Researcher: A lone tryptophan sits in a loop of an otherwise helical site on our target, a DsrE/DsrF-like family protein from Candidatus Izimaplasma.

The target sequence is: MKKLLVVWKSENEIDISKFIVPFTYNSKAQNWFSGVEVLIWGGSQVVITETPKYQEYVKTFIHNEIPVYACKMCADDTGSTEMLESLGVNVMYTGVYLAEKLNSSDWEVLTI

The starting minibinder, of 77 residues, is: GEEEDEEVEEIADELLEIFDSFESPEDYREFADNYDEIKEFIEKLKDIKDETGDEEYAGKLYQLIFELSILKVIKDQ

Folding the sequences together gives this model.
Amino acid sequence: MKKLLVVWKSENEIDISKFIVPFTYNSKAQNWFSGVEVLIWGGSQVVITETPKYQEYVKTFIHNEIPVYACKMCADDTGSTEMLESLGVNVMYTGVYLAEKLNSSDWEVLTI
Amino acid sequence: GEEEDEEVEEIADELLEIFDSFESPEDYREFADNYDEIKEFIEKLKDIKDETGDEEYAGKLYQLIFELSILKVIKDQ
Repeated sequence: MKKLLVVWKSENEIDISKFIVPFTYNSKAQNWFSGVEVLIWGGSQVVITETPKYQEYVKTFIHNEIPVYACKMCADDTGSTEMLESLGVNVMYTGVYLAEKLNSSDWEVLTI
Repeated sequence: GEEEDEEVEEIADELLEIFDSFESPEDYREFADNYDEIKEFIEKLKDIKDETGDEEYAGKLYQLIFELSILKVIKDQ
């Protein structure tokens, strides 16, 4: 059974609350995938830092053993690094990480 | 039956509307006393989905399961 990486880019409330988040959580909770990770990439970092409800979504992922990563270049550029780290997000350079997942036969990568 | 299934679907819709109105962790915290009742309802909804195979319930079910997980995280704080 494959693992899932959800690349969360969307800033749209409906994409986030009705698709990205419930699908990511249930992919783990319902064993649709053997492992689930999230990469916060791009403008999503801004809306997460502005929206307490989205911050709670991220904390819920981490509490449920869904690791969350964020692009350090984007986070530094937007001033989001400290806040994302306070949620438990691993802020790092993610280019190689993403490329490895995209080339892996063990992972499905879903970008939204 | 169909009337009971419609009533269950209406309750699910009402719960989803409540959760959709939440803007902050404080809203979840204020609602957290309802955790056990909502968990019991979600179990009933899951049983109906499994017995009927009706995928219309699946979307609402998975959304509510996620919302319940947030309540649990906040309740356990």

How do they meet?

Modeller: The binder's third helix lies across the site, from target W32 to H63, while a stretch around the end of its first helix meets target K18 and K53. The structures are computed, and every effect on binding is a judgement drawn from a structure prediction, with nothing measured.

Researcher: What comes of F to M at position 22 with E to R at position 23, in the binder's loop?

Modeller: Predicted binding is about the same, so the starting design remains the parent, the best design so far. M22 keeps the backbone hydrogen bond to target K53, which needs no aromatic ring. R23 brings a like charge near that lysine and binder I74 loses target E56, at no evident net cost.

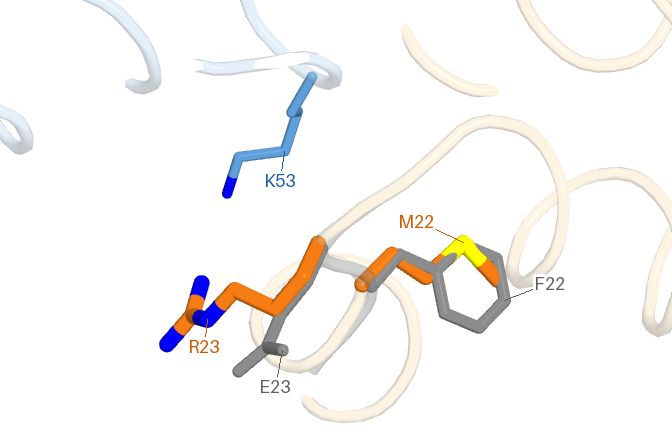
F to M at position 22 and E to R at position 23 beside target K53, with old side chains gray, new ones orange and target residues blue. The close-ups each come from a single predicted structure, whose polar contacts are dashed; some don't hold up in repeat predictions, and the text doesn't count them.

Researcher: And Y to F at position 62, in the third helix?

Modeller: Predicted binding is weaker. Like tyrosine, phenylalanine rests against target N26, Q30 and W32 and makes a backbone hydrogen bond to N26. The hydroxyl may suit those polar amides, but the unchanged contacts don't explain the loss.

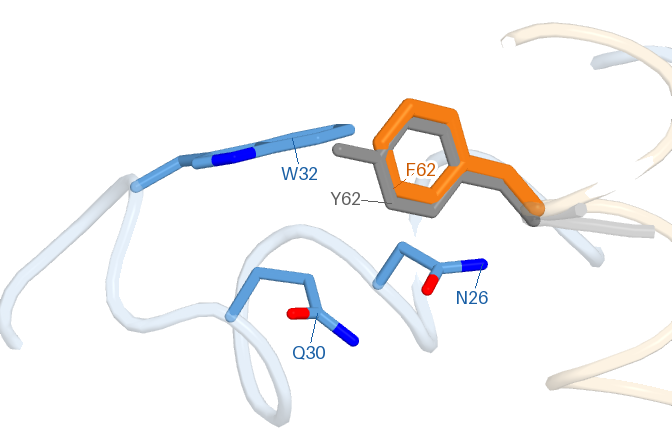
Y to F at position 62, with target N26, Q30 and W32.

Researcher: What about Y to H at position 62 with F to Q at position 66?

Modeller: The modelled interface deteriorates sharply, and the binder has no reliable placement. In the parent, F66 nestles among target V21, P22, Y25 and Y57. Polar glutamine probably suits that hydrophobic patch poorly, though the smaller ring at position 62 could share the blame.

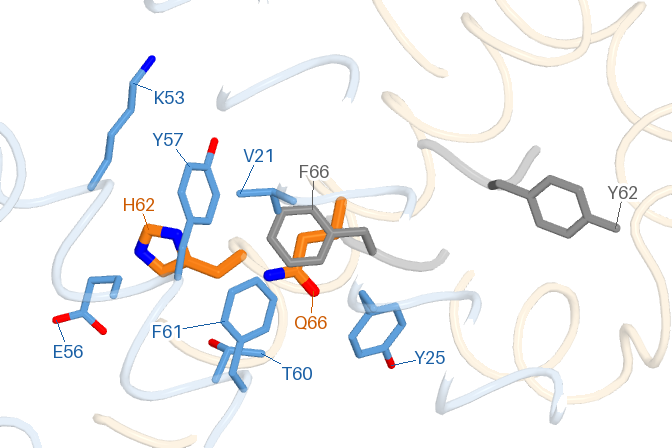
Y to H at position 62 and F to Q at position 66, with target residues including V21, Y25 and Y57.

Researcher: How does K to E at position 39, in the second helix, fare?

Modeller: It is predicted to be very harmful, leaving the binding mode uncertain. Binder K39 has no stable contact with the target, so contacts offer no explanation. Reversing a charge might unsettle an already acidic binder.

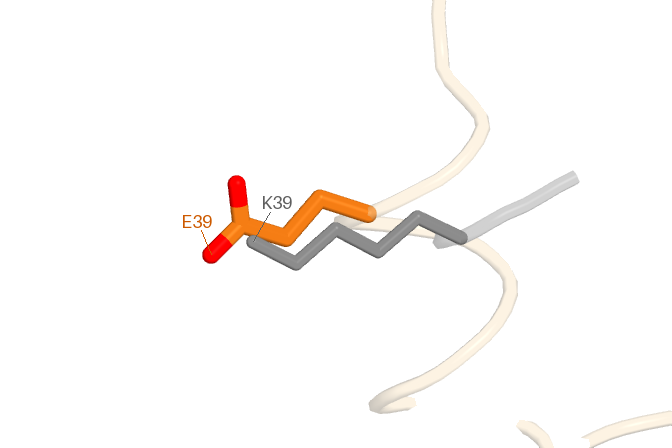
K to E at position 39, with the variant laid onto the parent's pose and no target residue near enough to draw.

Researcher: What does Y to T at position 62 do?

Modeller: Predicted binding is far weaker, with no dependable pose. Threonine is short and branched, and probably cannot cover target N26, Q30 and W32 as the tyrosine ring does.

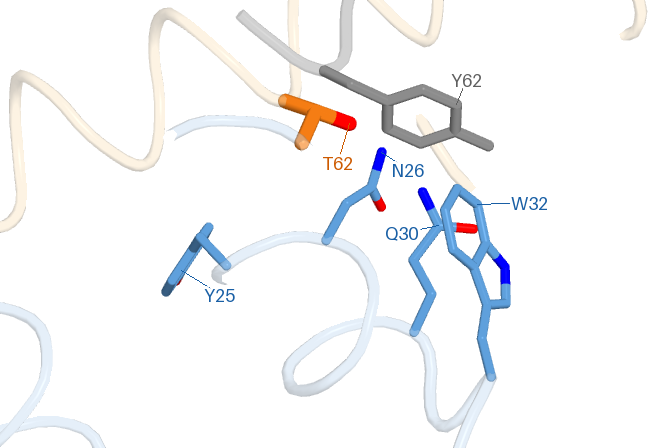
Y to T at position 62, with target Y25, N26, Q30 and W32.

Researcher: And Y to R at position 62?

Modeller: That is predicted to diminish binding greatly, and the binder cannot be placed with confidence. Arginine has the reach, but a flexible, charged chain seems a poor replacement for a ring beside target W32.

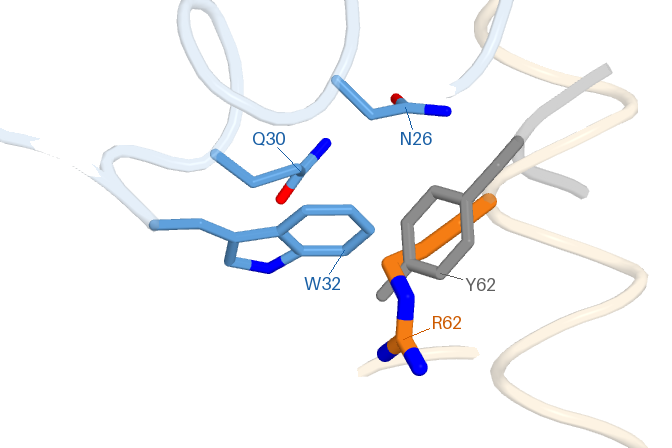
Y to R at position 62, with target N26, Q30 and W32.

Researcher: Suppose Y to V at position 62 comes with I to W at position 74?

Modeller: The modelled interface deteriorates badly, and no trustworthy arrangement emerges. Valine removes the ring next to target W32, while tryptophan adds bulk where binder I74 meets target E56. Either could contribute.

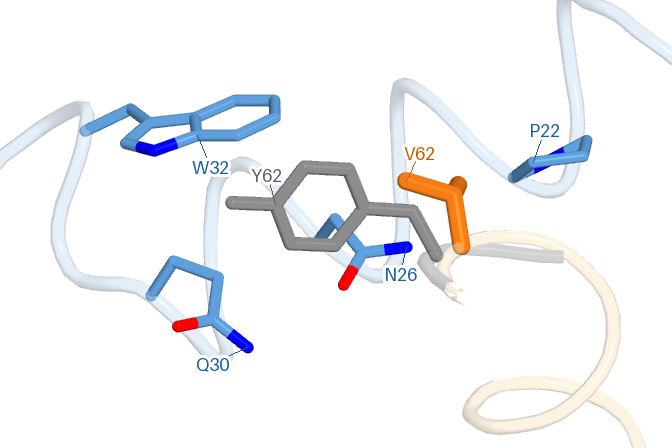
Y to V at position 62, with target P22, N26, Q30 and W32.

Researcher: What about V to I at position 73, late in the third helix?

Modeller: The substitution is predicted to be harmful. The parent's valine leans on target T60 and H63. With isoleucine the pose is uncertain, so contacts cannot show why one more carbon matters.

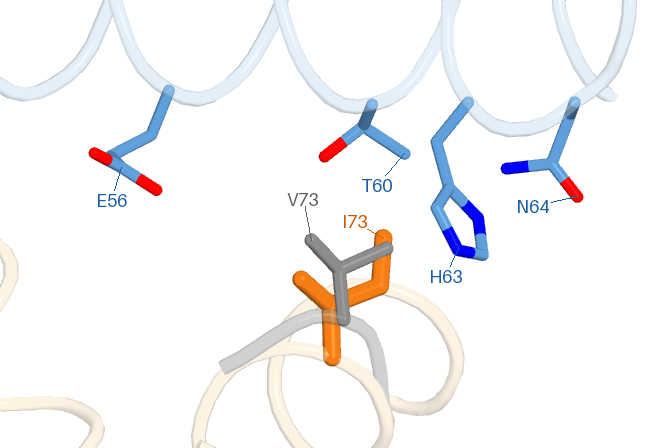
V to I at position 73, with target E56, T60, H63 and N64.

Researcher: In the same helix, how about Q to F at position 63 with I to H at position 70?

Modeller: Predicted binding is much weaker, without a convincing pose. In the parent, Q63 hydrogen-bonds to the backbone of target S17 and touches P22, while binder I70 meets target Y57 and T60. Phenylalanine may be too bulky or histidine too polar, but their effects can't be separated.

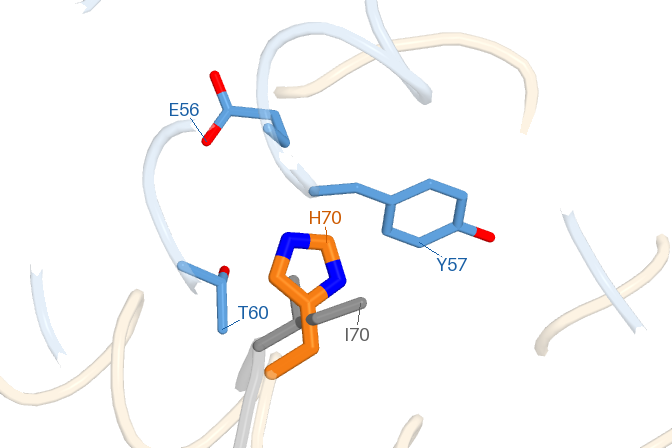
I to H at position 70, with target E56, Y57 and T60.

Researcher: And Q to L at position 63 with I to V at position 70?

Modeller: The modelled interface improves greatly, and this variant becomes the parent. L63 gives up the hydrogen bond to target S17 and lies against K18 as well as P22. Leucine plausibly suits the proline ring and the lysine's hydrocarbon stem. The smaller binder V70 still reaches target Y57 and T60. Neither substitution appears alone, so the credit belongs to the pair.

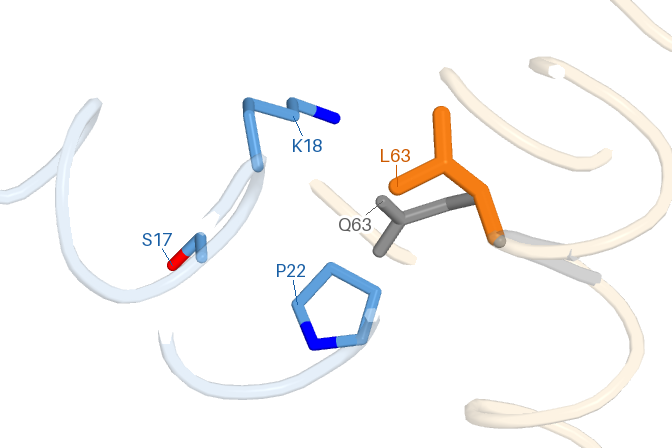
Q to L at position 63, with target S17, K18 and P22.

Researcher: What follows from D to N at position 20, in the first helix, with S to T at position 69, in the third?

Modeller: The pair is predicted to diminish binding. Binder D20's salt bridge to target K18 becomes a hydrogen bond from neutral asparagine. T69 stays against target Y25, adding a hydrogen bond to it and a contact with T60. Perhaps the lost charge pairing outweighs those gains.

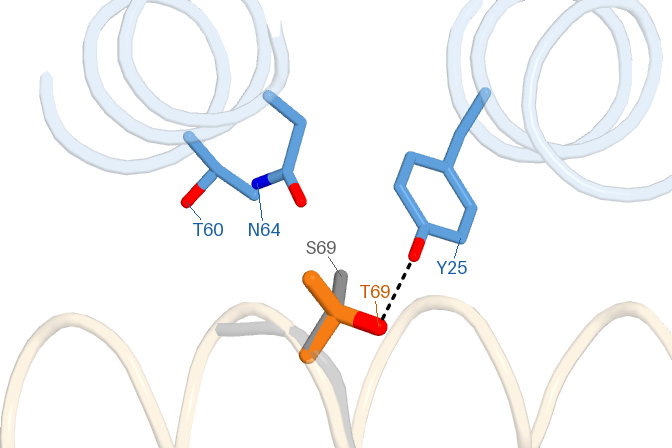
S to T at position 69, with target Y25, T60 and N64.

Researcher: And F to Y at position 19, in the first helix, with F to I at position 66?

Modeller: Together they are predicted to be very harmful, and the binder's placement becomes doubtful. Binder F19 only grazes target K53, whereas F66 is central to the interface. Branched isoleucine may fit poorly between target P22 and Y57, or the new hydroxyl may disturb the binder's own packing.

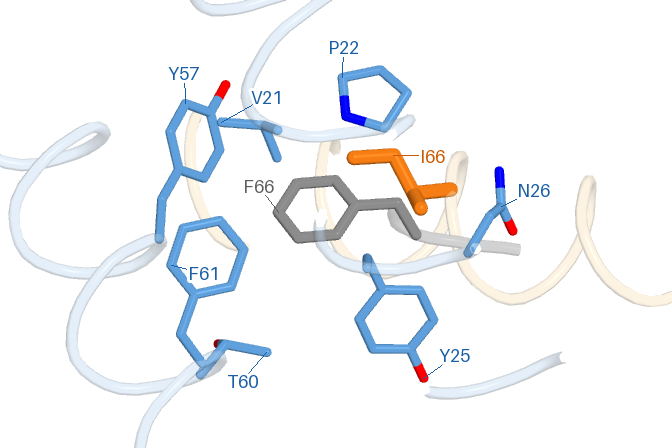
F to I at position 66, with target residues including V21, P22, Y25 and Y57.

Researcher: What about P to A at position 25, at the start of the second helix?

Modeller: Predicted binding is stronger, making this the new parent. Alanine keeps proline's contact with target E56 and loses P52, while binder E23 gains a backbone-to-backbone hydrogen bond with target K53. Removing the rigid proline may let the neighbouring loop settle against the target.

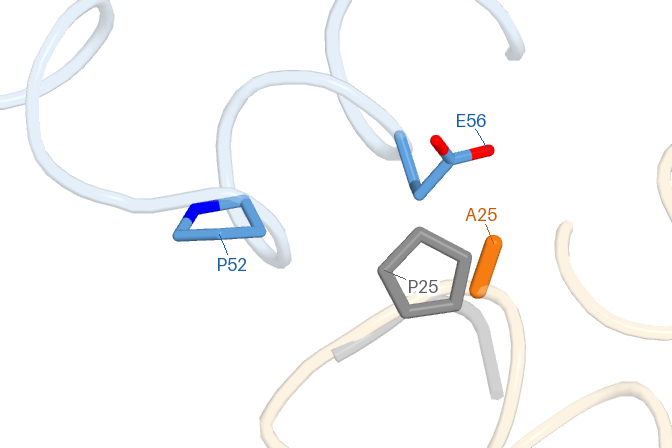
P to A at position 25, with target P52 and E56.

Researcher: How does F to L at position 66 fare with E to K at position 67?

Modeller: The pair is predicted to be harmless but no better, so the parent stays. L66 holds target V21, P22 and Y25 but loses Y57, to which binder K67 now hydrogen-bonds. Binder S69 gains hydrogen bonds to target Y25 and N64. Meanwhile, binder D20 and F22 lose backbone hydrogen bonds to target K53, and L63 leaves target K18. Gains and losses may cancel.

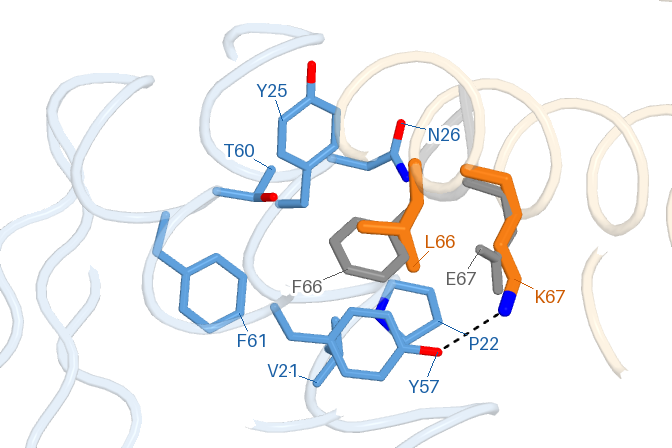
F to L at position 66 and E to K at position 67, with target residues including V21, P22, Y25 and Y57.

Researcher: And S to T at position 24, in the loop, with V to L at position 73?

Modeller: Predicted binding hardly changes, and neither is kept. Leucine adds target K59 to T60 and H63, threonine merely brushes target P52, and binder D20 loses its backbone hydrogen bond to target K53. The extra reach brings no net benefit here.

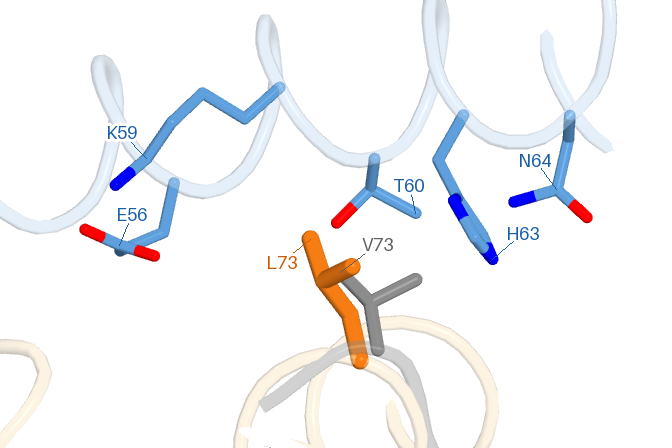
V to L at position 73, with target residues including K59, T60 and H63.

Researcher: What about F to W at position 22 with E to L at position 67?

Modeller: The modelled interface deteriorates severely. Binder W22 lies against target K53, E56 and Y57, binder F66 gains target T60 and F61, and binder S69 hydrogen-bonds to target N64. L67 loses glutamate's faint touch on target Y57. These mostly added contacts don't explain the result, though tryptophan might crowd the interface.

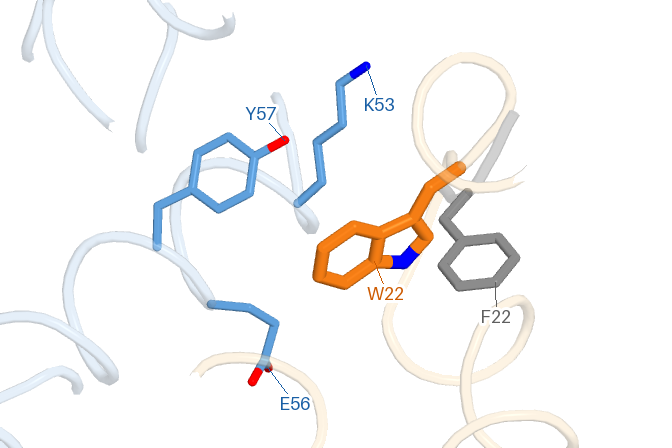
F to W at position 22, with target K53, E56 and Y57.

Researcher: What does N to D at position 34, in the second helix, do?

Modeller: Predicted binding is far weaker. Neither residue touches the target consistently. Binder Y62 loses target Q30 and binder S69 gains a hydrogen bond to target N64, which hardly accounts for so large a drop. As at position 39, added negative charge may act indirectly.

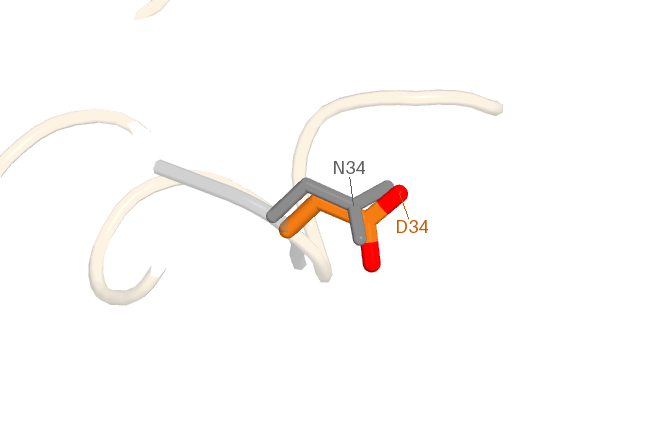
N to D at position 34, with no target residue near enough to draw.

Researcher: And S to N at position 24 with V to Y at position 73?

Modeller: This pair is predicted to boost binding, and the variant becomes the parent. Y73 trades target T60 for K59 while keeping H63, and binder F66 gains target F61. A broad ring could suit the lysine stem and the histidine. N24, like serine, only skims target P52 and K53, but its contribution can't be excluded.

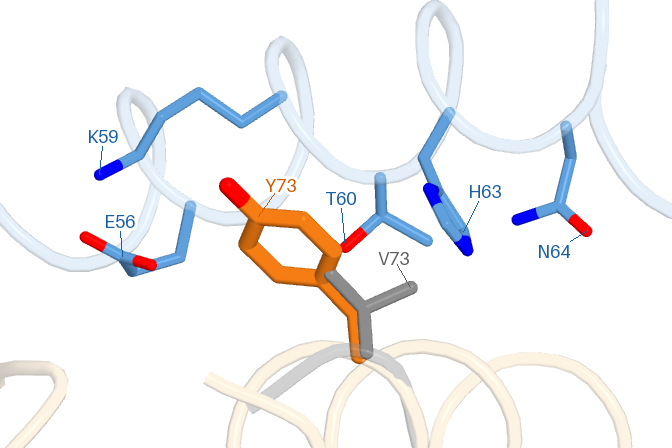
V to Y at position 73, with target residues including K59, T60 and H63.

Researcher: How about F to A at position 22?

Modeller: It is predicted to be harmless, with no gain, so the parent keeps F22. Alanine preserves the backbone hydrogen bond to target K53, as methionine does, suggesting that the main chain does the work here.

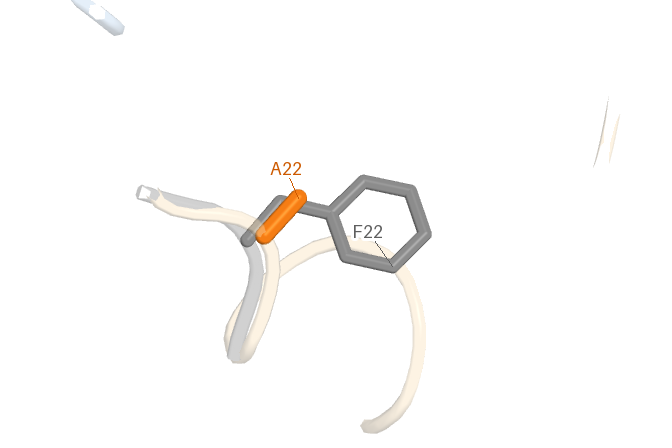
F to A at position 22, with no target residue near enough to draw.

Researcher: Which design comes out best overall?

Modeller: The one carrying N24, A25, L63, V70 and Y73. Its predicted binding is far stronger than the starting design's, and its interface is modelled with confidence.

Its sequence is: GEEEDEEVEEIADELLEIFDSFENAEDYREFADNYDEIKEFIEKLKDIKDETGDEEYAGKLYLLIFELSVLKYIKDQ

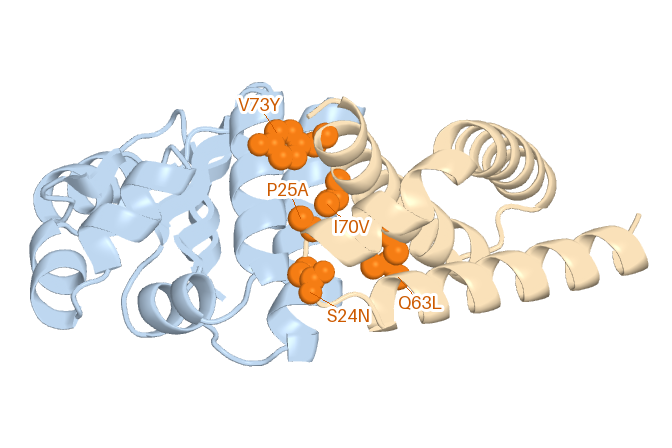
The final complex, with the target pale blue, the binder pale orange and side chains that differ from the start as orange spheres.

Researcher: So what does this target want from a binder?

Modeller: The predictions favor a helix with an aromatic and aliphatic face. Binder position 62 prefers tyrosine against target N26, Q30 and W32, where even phenylalanine falls short. Position 66 suits phenylalanine among target V21, P22, Y25, Y57 and F61, although leucine is tolerated alongside binder K67. Leucine at 63, against target K18 and P22, is favored together with valine at 70, against target Y57 and T60. Tyrosine at 73, on target K59 and H63, is favored in company with binder N24.

Beside that helix, the predictions favor alanine at 25 and a loop whose backbone hydrogen-bonds to target K53, and probably an acid at 20 facing target K18. They argue against replacing binder Y62, putting isoleucine at 73, or adding negative charge at 34 or 39. Tryptophan at 22 or 74, phenylalanine at 63, histidine at 70, and glutamine or isoleucine at 66 are also suspect, though each appears only with another substitution.